# Designing a minibinder for a LysR substrate-binding domain

An arginine projects from a helix of the target, a Streptomyces LysR substrate-binding domain-containing protein, near a patch of leucines. The starting binder, 66 residues long, laid two helices across this site. All structures and binding effects here, however plausible, were computed rather than measured.

Target sequence: MRLLDELRTGRHGSVAIATGSTTIRHFMGASVKEFRHAFPDVRLEFHTERSSERCLDALRTGLVELAWVTITPDVHGLEQRPVTDLDWVLAVHRDDPLAAEPALSLADLSRTQLIRPPAGTSSGRQVDERLGRGPTGATDWDTALLLAELGLGHALVPAAPGVTSHPDPLCLIPVRGLAPLEVGWAARQWSALSPSATAFADTVIAHLDARGGTAGEREAS

Starting binder: MTREEKKETMRKKIRRAIAEVRADPDLSPEEKQVFVNSHLDTLQNALDILGIQQGEVLTDEDINGN

Predicted structure:
Amino acid sequence: MRLLDELRTGRHGSVAIATGSTTIRHFMGASVKEFRHAFPDVRLEFHTERSSERCLDALRTGLVELAWVTITPDVHGLEQRPVTDLDWVLAVHRDDPLAAEPALSLADLSRTQLIRPPAGTSSGRQVDERLGRGPTGATDWDTALLLAELGLGHALVPAAPGVTSHPDPLCLIPVRGLAPLEVGWAARQWSALSPSATAFADTVIAHLDARGGTAGEREAS
Amino acid sequence: MTREEKKETMRKKIRRAIAEVRADPDLSPEEKQVFVNSHLDTLQNALDILGIQQGEVLTDEDINGN
């Protein structure tokens, strides 16, 4: 009786999620804590992958119920729900002359020590479509950002909440001419999600909506 | 900064981030391990690029926080 009600309301069970390992920190850190507080008897199982395509493969094989992905057209046999758009920025050390630029064009990027998004990912392909193929990029956004912090290049990354919240010692310079990176949830079929999976997906969506509003405001002086 | 000073700066930054994860009472042991592994992967990838060395080893301090 009690257990059946908890399963029915999503208060007991487990949720398997595929996502990029650094993506969890950028999008889900606070959501995981809030969800655990509200649903202490639900186990979250994170399956980290190097790309959105690998996350989609984990959905297809039934390894996970949810995947956090870059939204792309033509994901065969899967359903996607966009959650937020991320503008592109070039992360440079605050002492770099580029830090004084209010924005950069795509043409300006040819004059940078560009660290690209990982090759073979949706974000990497979006950049390759506009800039042409280039040197192999970092393995993930956080590696690119860490290198930029050390003055070893300029990281081209989406302006995810984790990137924009604590940029120091980096300056984040808007890049014009790249369409915003659309990210969100994927599932085999939304109507087939477990109650616990639905609750977790909703927690992340609600958290990003709240942060989006807060992230748009400047600090009080 | 020298290459070795840059590597040490990265190690200190990542060690601090891992300590914050391990100290978080709102994360399960499994969730903590996922976030810690994510940080260690980032450090290893960056060290590989800086060192151009296969097998630059994460130290016990990197993994365990001291």

## The first helix and the leucine patch

The first change to the binder was p.Met10Ile, in its first helix, where methionine packed against target Leu146 and Leu150. The predicted outcome was a large improvement, and this variant became the running best. Isoleucine kept only Leu150, while binder Met1 gained target Leu150, binder Val34 gained target Ile24, and binder Leu50 shifted from target Leu152 to Leu147. The benefit may have come from this wider resettling.

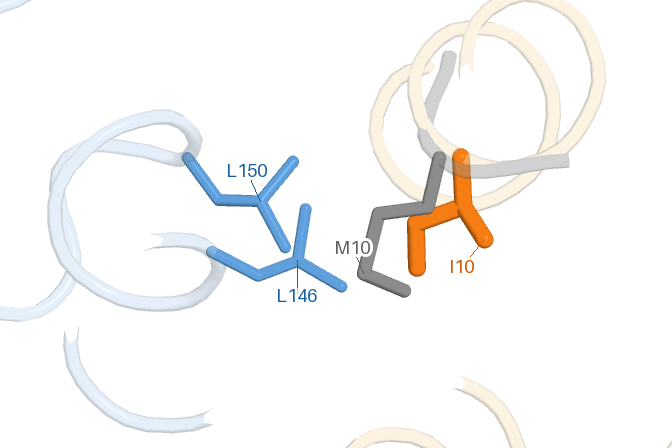
p.Met10Ile beside target Leu146 and Leu150, with the old side chain gray, the new one orange and target residues blue. Only one of the repeated predictions is pictured each time, with dashes for its possible hydrogen bonds; the discussion ignores those that don't recur across predictions.

In p.Met1Gly/p.Lys6Val/p.His39Gln, the replaced residues had rested on target Leu150, Leu152 and Arg25, respectively. With these mutations included, the binder was predicted to underperform the running best. Glycine made no steady contact, and valine and glutamine only grazed their partners. Thinner packing was a likely cause, though no single mutation could be blamed.

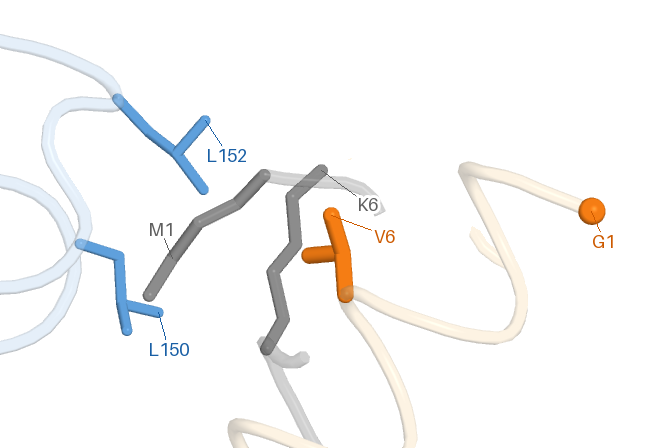
p.Lys6Val and p.Met1Gly near target Leu150 and Leu152.

Next came p.Lys7Ile, at a first-helix position without steady target contact. It tended to leave modelled binding alone and was not kept. Isoleucine made no contact either, presumably leaving its greasy surface unused.

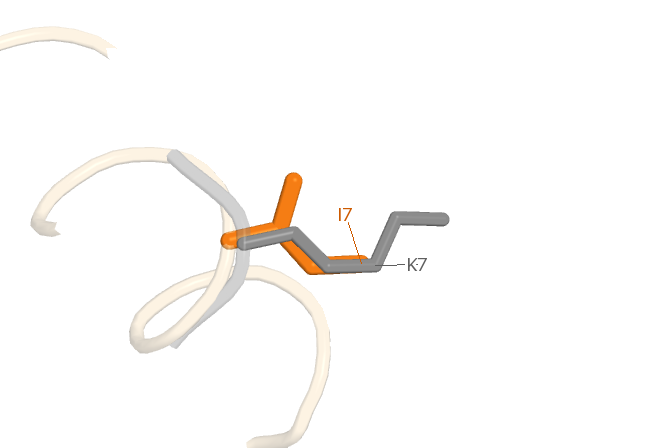
p.Lys7Ile, with no target residue close enough to draw.

## Along both helices

The p.Met1Asn/p.Leu27Glu/p.Ile49Leu variant replaced residues that packed on target Leu150, Lys33 and Leu147, respectively. Its predicted affinity declined sharply. Asparagine hydrogen-bonded to the Leu150 backbone, but glutamate and leucine barely reached the target, and binder Phe35 lost target Arg25 and Gly29. The new bond apparently could not repay the lost packing.

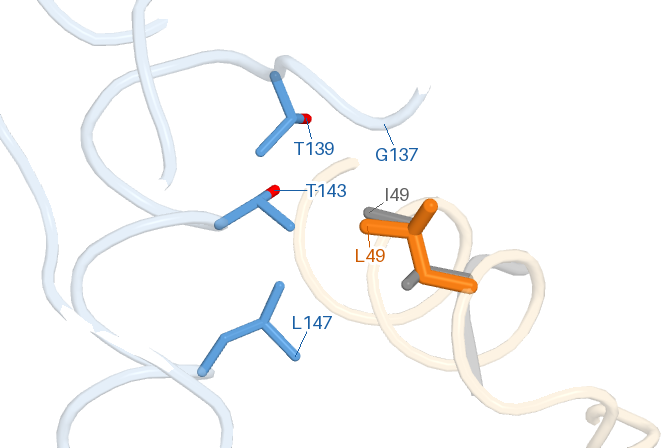
p.Ile49Leu near target Thr143 and Leu147.

Another change, p.Lys13Val, removed a first-helix lysine that packed on target Leu146 and Glu149 and formed a salt bridge with the latter. The computed result was a steep decline. Valine touched both residues but offered no charge, so losing the bridge probably mattered.

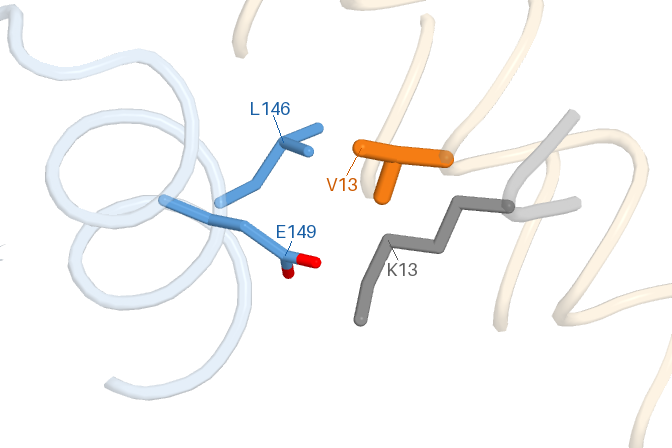
p.Lys13Val beside target Leu146 and Glu149.

In the second helix, p.Asn45Tyr replaced an asparagine that packed on target Thr139 and Thr143 and hydrogen-bonded to Asp140. With tyrosine there, the binder was expected to fall behind the running best. The ring packed on all three and bonded to target Arg50 instead of Asp140. A compact amide seemingly suited this polar spot better.

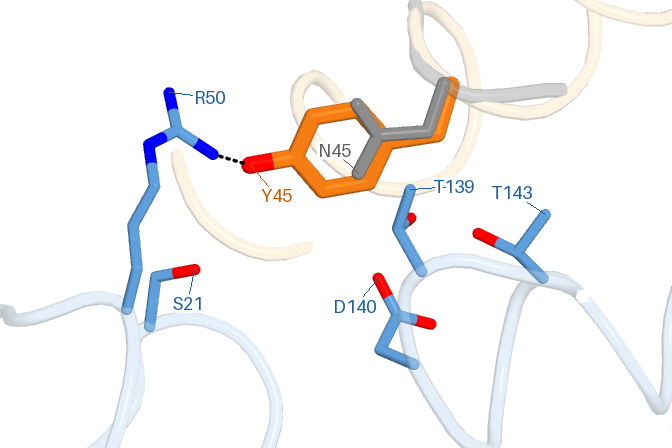
p.Asn45Tyr among target Arg50, Thr139, Asp140 and Thr143.

## Around the target's arginines

The combination p.Thr9Ile/p.Glu31Asp/p.His39Tyr altered a threonine on target Leu150, a glutamate that touched Val32 and paired with Arg36, and a histidine on Arg25. It left predicted binding about the same and was set aside. Each replacement preserved those contacts, which probably explained the tolerance.

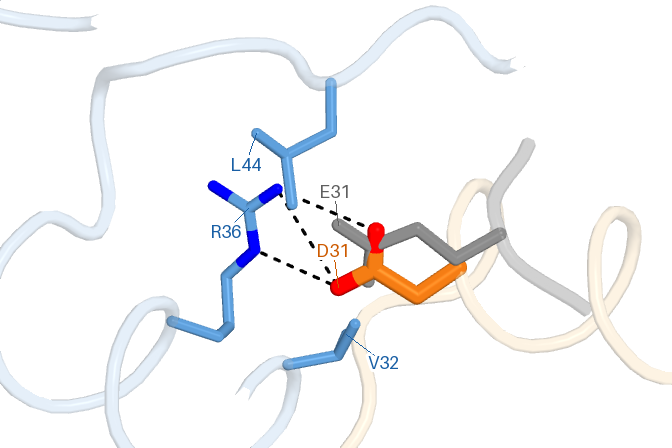
p.Glu31Asp near target Val32 and Arg36.

The p.Glu30Met/p.Phe35Tyr/p.Ser38Ala variant changed three second-helix residues. Glutamate had paired with target Arg43, phenylalanine had packed on Ile24, Arg25 and Gly29, and serine had hydrogen-bonded to Arg25 and the Ser21 backbone. Computed affinity declined. Methionine had no steady partner, tyrosine kept only Ile24, and alanine, lacking a hydroxyl, merely brushed Arg25. Any of these losses could have contributed.

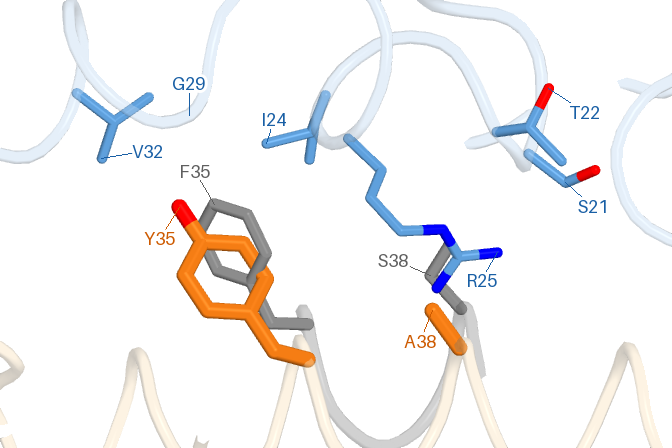
p.Phe35Tyr and p.Ser38Ala near target Ser21, Ile24, Arg25 and Gly29.

The change p.Lys6His/p.Glu30Asp/p.Glu31Asp replaced the lysine on target Leu152 and the glutamates paired with Arg43 and Arg36. The prediction was essentially no change, so the running best stayed. Histidine touched target Leu150 and Leu152, and binder Asp31 kept its bridge. Binder Asp30 hardly reached Arg43, suggesting that this pairing mattered little.

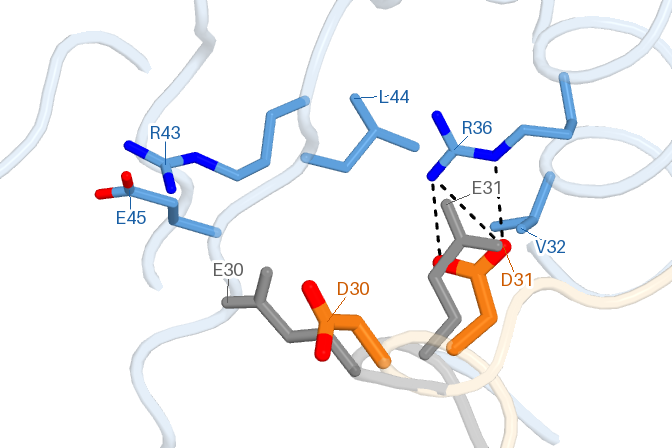
p.Glu31Asp and p.Glu30Asp near target Arg36 and Arg43.

## The site's center and rim

With p.Lys13Ile, the lysine lying on target Leu146 and bridging to Glu149 was replaced again. This binder was predicted to trail the running best. Like valine, isoleucine kept the packing without the bridge, reinforcing the inference that charge counted here.

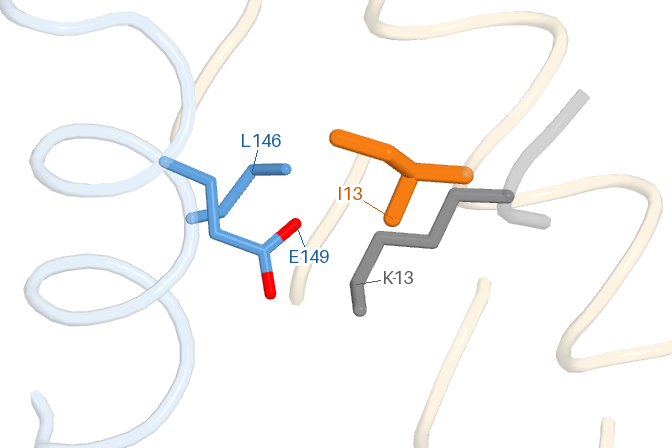
p.Lys13Ile beside target Leu146 and Glu149.

Then came p.Leu27Gln/p.Val34Ile/p.Ala46Glu. Leucine had touched target Lys33, valine Ile24 and Phe46, and alanine Leu146. Modelled binding worsened greatly, and no reliable bound arrangement emerged. Placing a charge against the leucine patch may have been costly, but that mutation was never isolated.

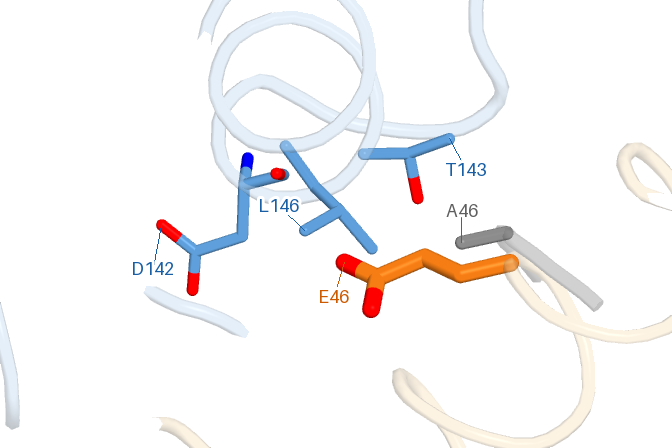
p.Ala46Glu near target Asp142, Thr143 and Leu146.

The p.Thr42Tyr variant replaced a second-helix threonine that hydrogen-bonded to target Arg25 and packed on Asp142. Predicted affinity fell steeply. The binder could not be placed with confidence, perhaps because the ring was too bulky for this central position.

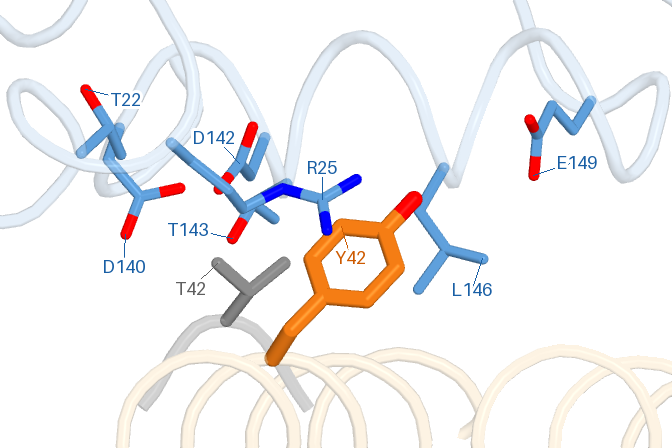
p.Thr42Tyr near target Arg25, Asp142 and Leu146.

The change p.Asp24Thr/p.Glu30Thr/p.Glu31Asp involved acids paired with target Lys33, Arg43 and Arg36, respectively. Computed binding stayed about level, and the variant was not kept. Binder Thr24 packed on Lys33, Thr30 had no steady contact, and Asp31 retained its bridge. The lost bridges seemed dispensable, although new packing of binder Leu27 and Phe35 on target Val32 may have compensated.

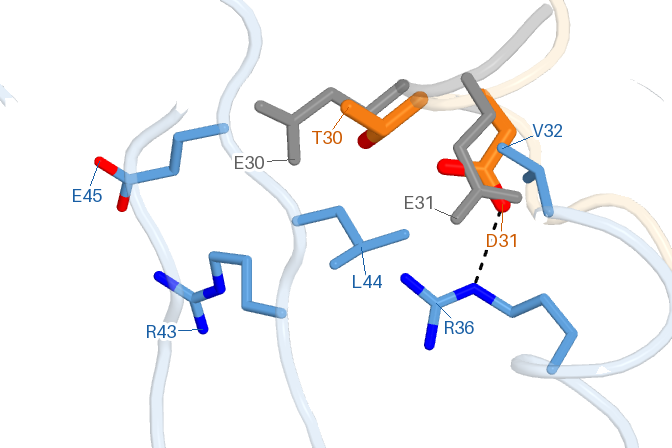
p.Glu31Asp and p.Glu30Thr near target Val32, Arg36 and Arg43.

## The end of the second helix

In p.Leu50Phe, the original leucine packed against target Leu147. With phenylalanine included, the binder was predicted to fall far short of the running best. The ring touched target Leu147, Leu150 and Leu152, so the contacts did not explain the decline.

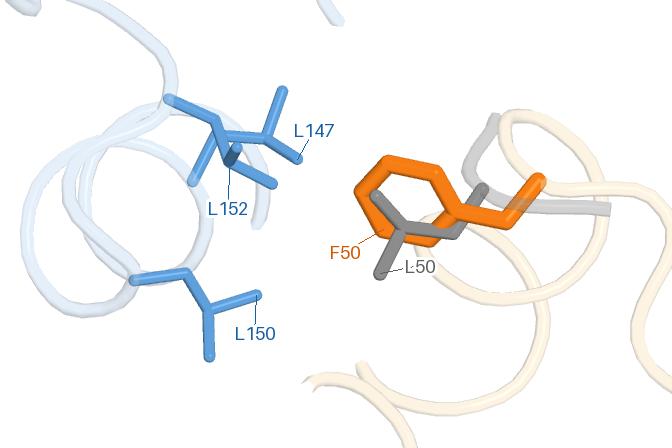
p.Leu50Phe beside target Leu147, Leu150 and Leu152.

The combination p.Ile10Met/p.Ala46Val/p.Gln54Met changed an isoleucine on target Leu150, an alanine on Leu146, and a loop glutamine without steady contact. It improved predicted binding and became the running best. Binder Met10 regained target Leu146, Val46 packed on Thr143, Leu146 and Leu147, and Met54 stayed unengaged. Valine plausibly filled space that alanine had left, though its contribution was not isolated.

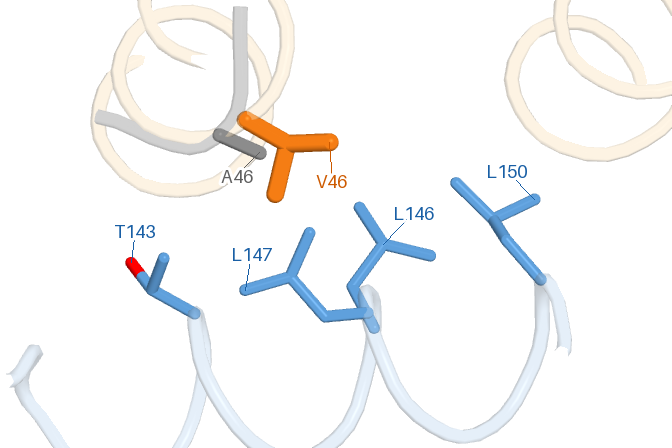
p.Ala46Val among target Thr143, Leu146 and Leu147.

## What this target wants

That last variant was the best overall, predicted to bind far better than the start. Position 10 having reverted, it differed only by p.Ala46Val/p.Gln54Met.

Final binder: MTREEKKETMRKKIRRAIAEVRADPDLSPEEKQVFVNSHLDTLQNVLDILGIQMGEVLTDEDINGN

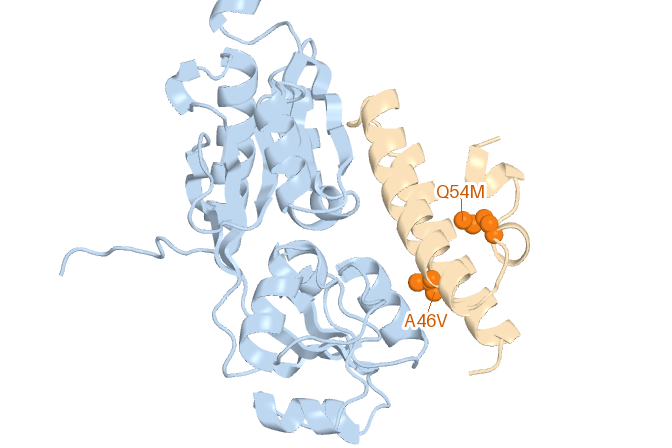
The final complex, with the target pale blue, the binder pale orange and side chains differing from the start as orange spheres.

The predictions favored moderately sized hydrophobic side chains against the target's leucine patch: methionine or isoleucine at binder position 10, with Val46, Ile49 and Leu50. They favored positively charged binder Lys13 opposite target Glu149, and compact polar Thr42 and Asn45 bonding to target Arg25 and Asp140. Binder Phe35 and Ser38 also looked worth keeping, although they were only changed together.

Binder positions 7, 24 and 30 appeared tolerant, and position 31 accepted either acid. The predictions argued against uncharged branched residues at 13, the aromatic rings tried at 42, 45 and 50, and, less certainly, a negative charge at 46.